Researcher: Which surface does the binder cover? The target is immunity protein Imm1 of a predicted polymorphic toxin system from Actinokineospora, possibly just one domain, and the binder is an 88-residue minibinder.

Target sequence: MTDDIPPITHLGFISMDTIPTGTDLVKEVRALNAAGVEIPWMWVLTEERMDFSDEAQPALAFGVHNEVGAVQWQIGGETFLPVGGANPEWVAYWLAGFHESYMRPHTEVTVETALSAVAEFLETRRRPTCVEWRRGESLVEALEGAD

Starting design: MKSSEERLEDYEEFIEEALKADSDEELRKLLKEFFESQGFDPEMVEKMNLEKVRKLVRKFDKKRKKLDPPKKPIYDGLFIQALIFDQR

In silico complex, binder last:
Amino acid sequence: MTDDIPPITHLGFISMDTIPTGTDLVKEVRALNAAGVEIPWMWVLTEERMDFSDEAQPALAFGVHNEVGAVQWQIGGETFLPVGGANPEWVAYWLAGFHESYMRPHTEVTVETALSAVAEFLETRRRPTCVEWRRGESLVEALEGAD
Amino acid sequence: MKSSEERLEDYEEFIEEALKADSDEELRKLLKEFFESQGFDPEMVEKMNLEKVRKLVRKFDKKRKKLDPPKKPIYDGLFIQALIFDQR
């Protein structure tokens, strides 16, 4: 017996080249969120399957929690955050709803802004322009600053 | 669904075993088992740069041991993202 293919929202790391034809990721995430989610959910979206060699590709980390969304753009070891991101503290977001992870301070936006960023990245394969971005600190610096 | 305490134990076990791994084959096997235990696709591991993984595991181990207890879950929750993003 072969295993069923899991719903796209149950994959914490999603590459555009593995999204099944006819699947609309934004529609699936919106439907999940509209039913009401108790915990924040997040995903990491890339154009191609993650290549862990030394070559970089951009990644959009995004999340939803009812009216709240979150976004973070990563490329070349750098992290970019949405200007005006609201959360003052680290907030737990579960990768695909099952693995506790975090969105760093200043990553929360409206859910519609987060989904618009995802839609634009899916269409253009470039950093979403519907979000104004600023360079964030390294992971280590951000954790020390959270003190 | 795993509790926060069970997740922390899985991370500690993985880090300890990864630090002891003698070969790339052993490390890759440990990584696959870890990814699978956390609900991730173990095939993500196939293309990882294992030298960078070893460096990250050592860095993670040292930093994690020095963190105040409330910050450990945050650092652990970012481990898989750090593997992905720091490889770049």

Modeller: It covers a largely hydrophobic face, including the target's strand residues Phe13, Val44 and Phe98 through Tyr102, loop residues Phe52 and Trp90, and helical Leu143. The binder's fifth helix supplies much of the contact. Nothing here is measured in a lab: the structures and every effect are computed predictions.

Researcher: What happens with F40V, K71Y and R88E in the first trial?

Modeller: The modelled interface deteriorates sharply, leaving no reliable pose. The binder's loop residue Phe40 originally packs against target Phe13, Leu95, Phe98 and His99, a pocket valine may underfill. Lys71 touches target Asp147, and Arg88 only grazes the surface. No single substitution can be blamed, and the start remains the working design.

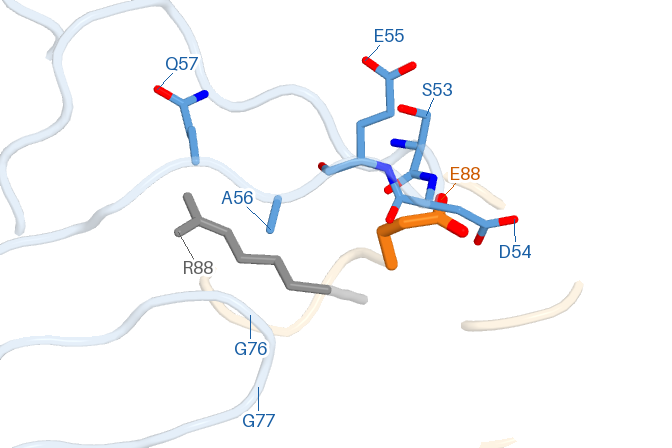
R88E, overlaid on the earlier pose near target Glu55, Gln57, Gly76 and Gly77, with the old side chain gray, the new orange and target residues blue. These views use one predicted model apiece and draw its polar contacts as dashes; only those that persist from model to model count as bonds in the text.

Researcher: And K63L with D86E?

Modeller: The pair is predicted to improve binding and enters the working design. In helix 4, Leu63 packs against target Glu144, which lysine only brushed. Loop residue Glu86 hydrogen-bonds to the target's Leu139 backbone, perhaps because it reaches farther than aspartate. Binder Tyr75 also gains a bond to the target's Leu143 backbone, while Tyr11 loses one to target His99.

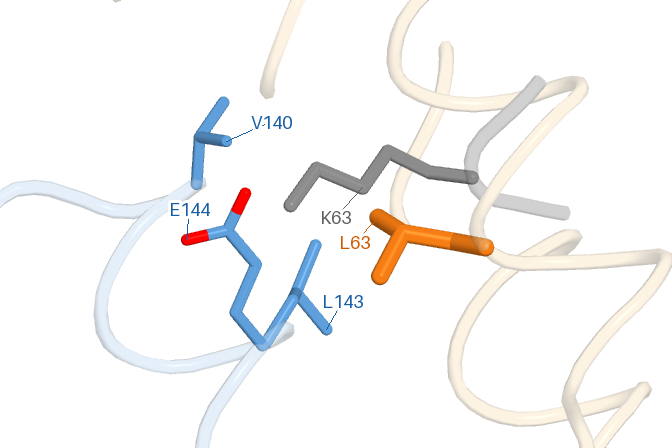
K63L beside target Val140, Leu143 and Glu144.

Researcher: What about M48K, K71L and R88M?

Modeller: They are predicted to impair binding severely, and placement becomes uncertain. Lysine puts a charge where the binder's Met48 lies against target Phe52. Methionine cannot reproduce Arg88's hydrogen bond to target Gln57, and leucine removes the positive charge near target Asp147. Any of these could contribute.

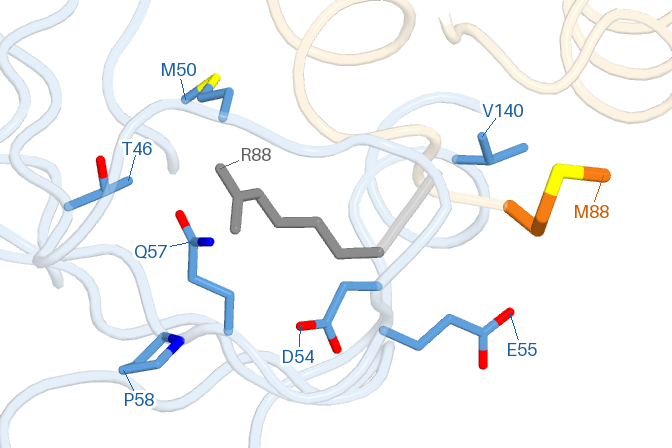
R88M, overlaid on the earlier pose near target Asp54, Glu55 and Gln57.

Researcher: How do F40M, Y75M and Q87F fare?

Modeller: The modelled interface deteriorates greatly, with no dependable pose. Two binder rings disappear: Phe40 from its pocket, and Tyr75 from beside target Leu143 and Ala146. Flexible methionines may fit less snugly. Gln87 had only a glancing contact with target Glu55.

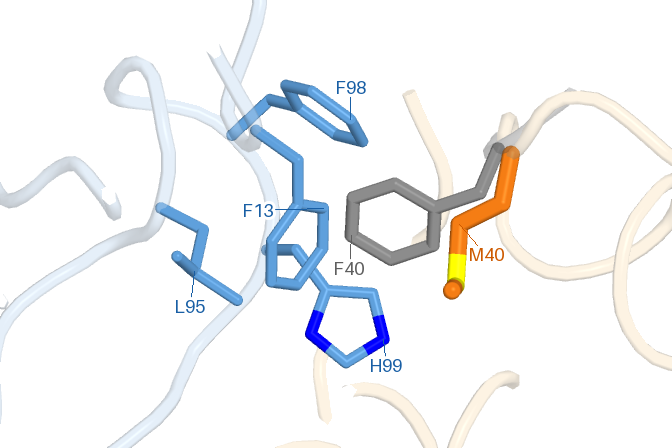
F40M, overlaid on the earlier pose among target Phe13, Leu95, Phe98 and His99.

Researcher: Next, M44W and M48V?

Modeller: These are predicted to impair binding. Trp44, in helix 3, still meets target Phe13, and Val48 still meets target Phe52. However, binder Tyr75 and Gly77 lose their hydrogen bonds, and Ile80 leaves target Phe13. The altered bulk may disturb how helix 5 sits.

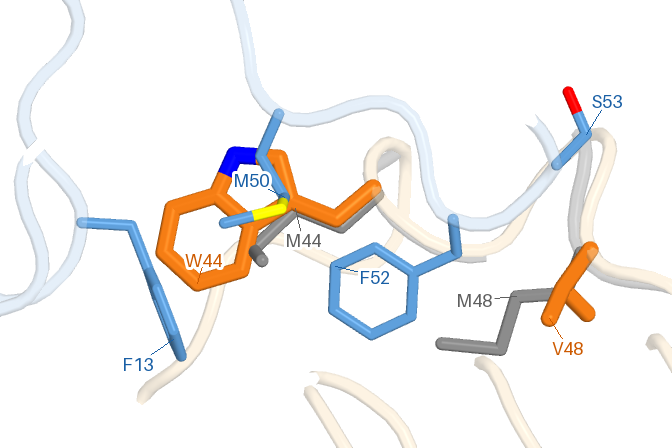
M44W and M48V near target Phe13, Met50 and Phe52.

Researcher: What comes of F40Y, M44A and Y75F?

Modeller: A large deterioration of the modelled interface, with no trustworthy pose. Tyrosine adds a hydroxyl to a mostly nonpolar pocket, alanine shortens the side chain touching target Phe13, and Phe75 lacks tyrosine's hydrogen-bonding group. Their effects cannot be separated here.

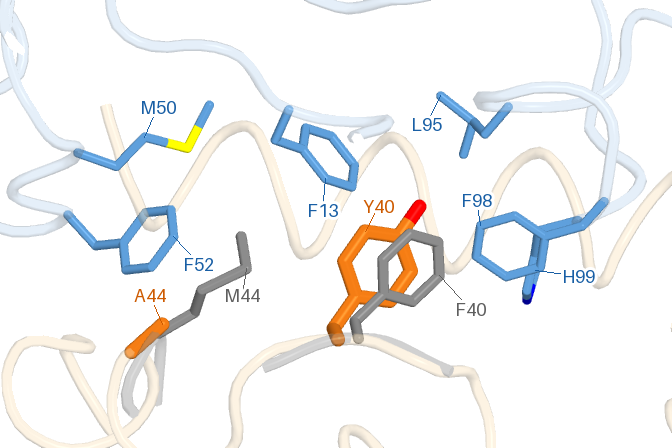
F40Y and M44A, overlaid on the earlier pose near target Phe13, Phe52, Leu95 and Phe98.

Researcher: And F40K with F85M?

Modeller: Predicted binding is heavily impaired, and the pose is unresolved. Burying lysine in Phe40's pocket would probably be costly. The binder's Phe85, in helix 5, covers target Val44, Ala59 and Gln74, and methionine lacks its broad, flat face.

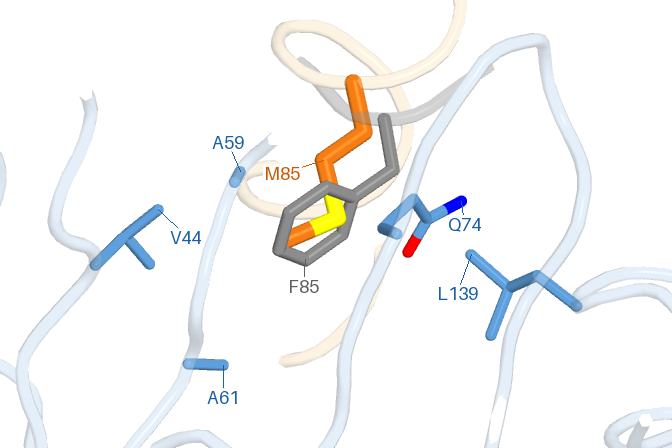
F85M near target Val44, Ala59 and Gln74.

Researcher: What do M44Q, F85V and E86L do?

Modeller: The modelled interface deteriorates markedly and has no settled arrangement. Glutamine brings polarity beside target Phe13, valine offers less cover for target Val44 and Ala59, and leucine's side chain cannot bond to the target's Leu139 backbone. Each is a plausible cost.

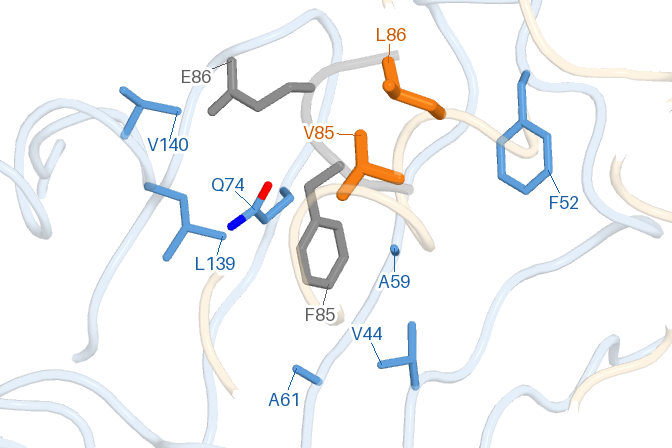
F85V and E86L, overlaid on the earlier pose near target Val44, Ala59, Gln74 and Leu139.

Researcher: How about L63Q and I80E?

Modeller: They are predicted to impair binding, and no pose is convincing. Both replace hydrophobic contacts with polar groups: Leu63 against target Glu144, and helix 5's Ile80 against target Phe13. A carboxylate seems a poor partner for that ring.

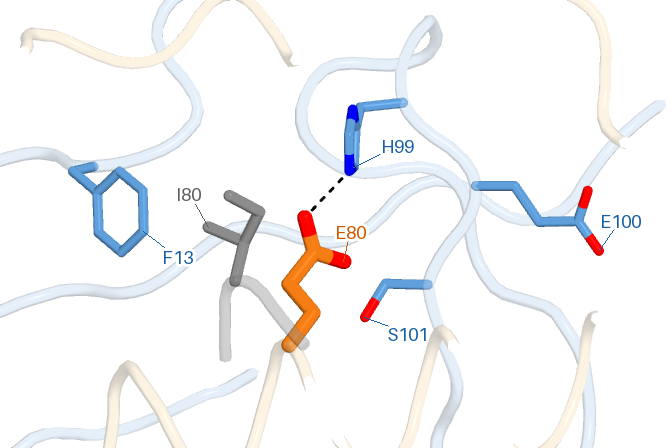
I80E near target Phe13, His99, Glu100 and Ser101.

Researcher: Then Q38L and E86D?

Modeller: The modelled interface deteriorates steeply, leaving the binder's position in doubt. Leucine cannot make the hydrogen bond from helix 2's Gln38 to target His99, and aspartate may fall short of the target's Leu139 backbone.

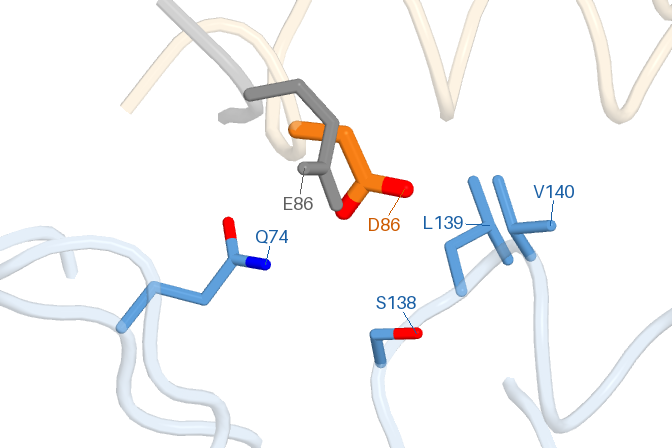
E86D near target Ser138, Leu139 and Val140.

Researcher: What follows from R7L, M48K and I84P?

Modeller: Binding is predicted to be greatly impaired, with no credible pose. The binder's Ile84 packs against target Phe13, Met50 and Phe52, and proline could both remove that packing and distort helix 5. Lys48 again brings charge toward target Phe52, while helix 1 gives up the arginine touching target His99.

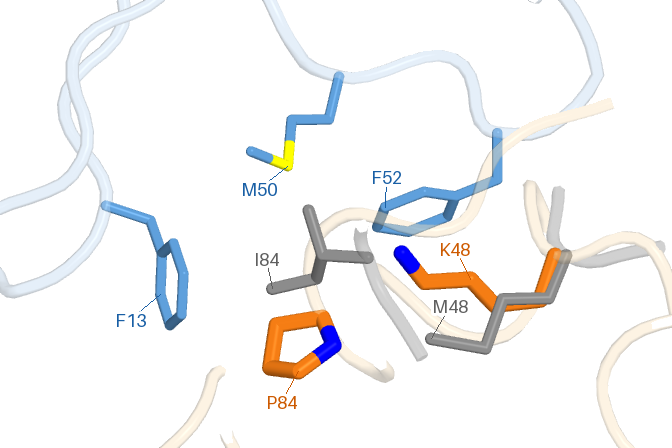
I84P and M48K, overlaid on the earlier pose near target Phe13, Met50 and Phe52.

Researcher: And F60R, L78I and E86D?

Modeller: Here the modelled interface deteriorates drastically, and placement is unreliable. Arginine puts a charge where helix 4's Phe60 meets target Leu143. Isoleucine reshapes the binder's contact with target Trp90, Tyr102 and Leu143, and position 86 is shortened again. The culprit is unclear.

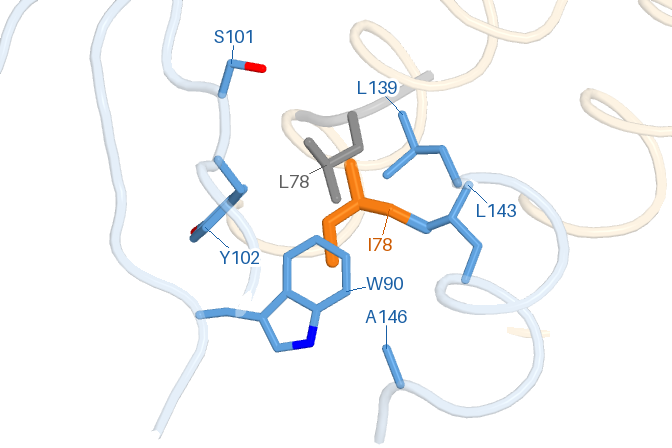
L78I near target Trp90, Tyr102 and Leu143.

Researcher: What about K52F, D68N and Q87N?

Modeller: The combination is predicted to impair binding. The binder's Lys52 loses its salt bridge to target Glu55, and phenylalanine finds no steady partner. Position 68 stays out of contact. Asn87 gains packing on target Phe52, but that apparently cannot offset the losses, which include Ile74 on target Trp90 and Tyr75 on target Leu143.

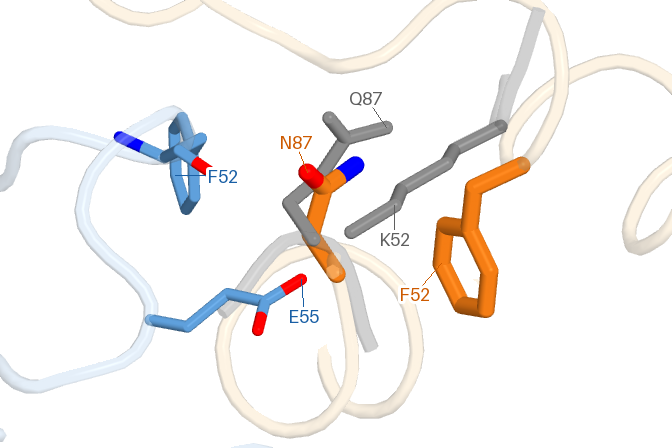
Q87N and K52F near target Phe52 and Glu55.

Researcher: How do K2V, Y75F and L78V fare?

Modeller: The modelled interface improves greatly, and all three join the working design. Phe75 keeps its packing on target Leu143 but drops the hydrogen bond. Val78 retains only target Tyr102 among leucine's partners, and position 2 has no steady contact either way.

Meanwhile, binder Ile74 gains target Leu143, Lys71 bonds to that residue's backbone, and Leu63 reaches target Val140, though Ser4 and Gln38 lose hydrogen bonds. Smaller side chains may let helix 5 settle better. Y75F also appeared in the sixth trial, so its companions evidently matter.

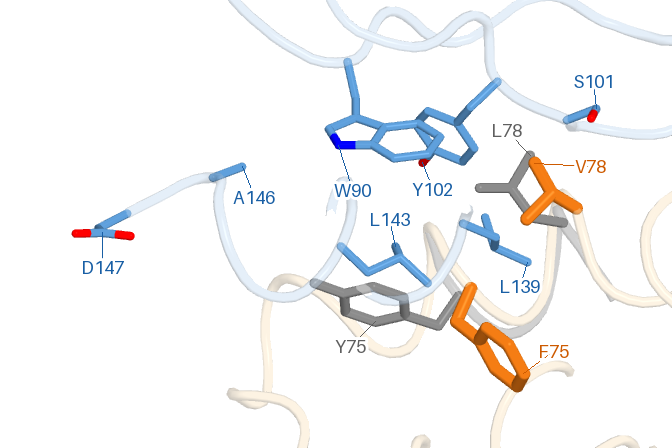
L78V and Y75F near target Trp90, Tyr102, Leu143 and Ala146.

Researcher: What happens with K47Q and G77V?

Modeller: They are predicted to impair binding substantially. Gln47, in helix 3, gains a hydrogen bond to target Ser53, where lysine merely skimmed the loop. Val77 packs against target Glu100, Ser101 and Tyr102 but loses glycine's backbone bond to Ser101. Binder Gln38 and Phe40 lose target His99 and Phe98 respectively, suggesting that valine wedges the surfaces apart.

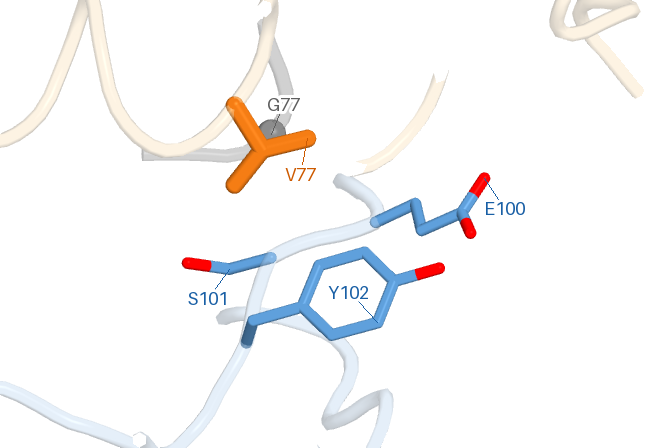
G77V against target Glu100, Ser101 and Tyr102.

Researcher: And S4A, I74V and G77V?

Modeller: The modelled interface deteriorates considerably. Position 4 remains out of contact, while the shorter Val74 keeps target Trp90 and Tyr102 but loses Leu143. Val77 again trades the backbone bond for packing, and the same Gln38 and Phe40 contacts vanish.

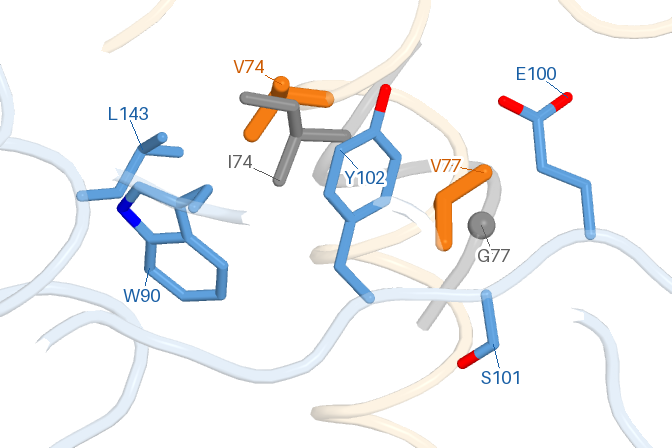
I74V and G77V near target Trp90, Ser101, Tyr102 and Leu143.

Researcher: What about K47Q, L50M and L63K?

Modeller: Predicted binding is strongly impaired. Gln47 only skims the target loop, and position 50 has no steady contact before or after. Lys63 keeps target Val140 and exchanges packing on Glu144 for a salt bridge. Binder Arg7 likewise swaps its bond to the target's Glu100 backbone for a salt bridge. These contacts do not readily explain so large a decline.

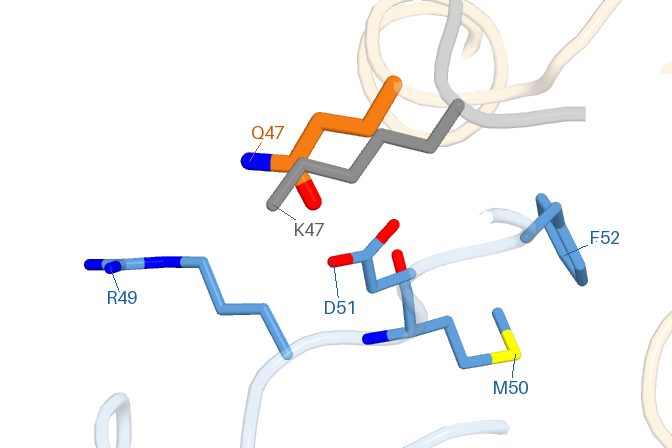
K47Q beside target Arg49, Met50, Asp51 and Phe52.

Researcher: And S4A, K47Q and G77V together?

Modeller: The modelled interface deteriorates sharply, and the pose shifts. Ala4's backbone now bonds to target Glu100, and Gln47 packs on target Ser53. Val77 again loses the bond to target Ser101, alongside the same Gln38 and Phe40 losses. That recurrence implicates G77V, although it never appears alone.

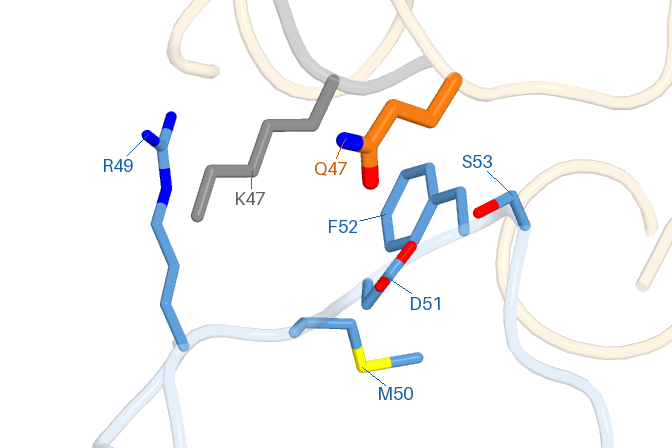
K47Q near target Met50, Asp51, Phe52 and Ser53.

Researcher: Which design is best overall?

Modeller: The working design from the fourteenth trial, carrying K2V, K63L, Y75F, L78V and D86E. Its modelled interface is confidently predicted and greatly improved over the start.

Final design: MVSSEERLEDYEEFIEEALKADSDEELRKLLKEFFESQGFDPEMVEKMNLEKVRKLVRKFDKLRKKLDPPKKPIFDGVFIQALIFEQR

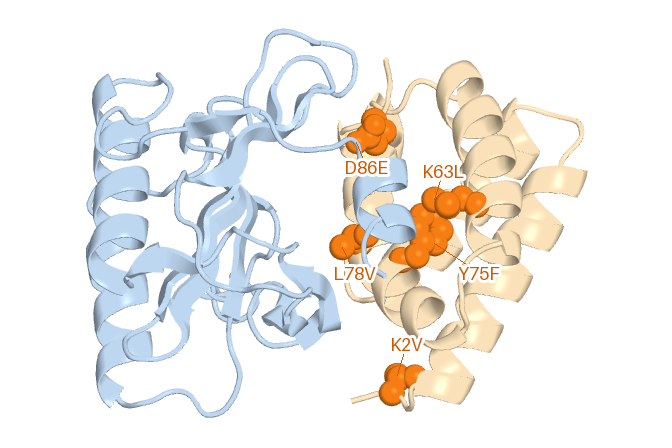
The whole final complex, with the target pale blue, the binder pale orange and side chains differing from the start as orange spheres.

Researcher: So what does this target want from a binder?

Modeller: The predictions favor a close-fitting hydrophobic face, though grouped substitutions leave individual preferences tentative. Binder Phe40 fills the pocket of target Phe13, Leu95, Phe98 and His99, while Phe85 covers target Val44 and Ala59. Met44, Met48, Ile80 and Ile84 supply nonpolar packing around target Phe13 and Phe52. Leu63, Ile74, Phe75 and a compact Val78 cover the region of target Val140, Leu143 and Tyr102.

For polar contacts, they favor Gly77 and Gln81 bonding to target Ser101, Lys71 reaching the target's Leu143 backbone, and Lys52 pairing with target Glu55. They disfavor replacing Phe40 or Phe85, putting charge into the hydrophobic patches, placing proline in helix 5, and adding bulk at position 77, where new packing comes with a lost backbone bond.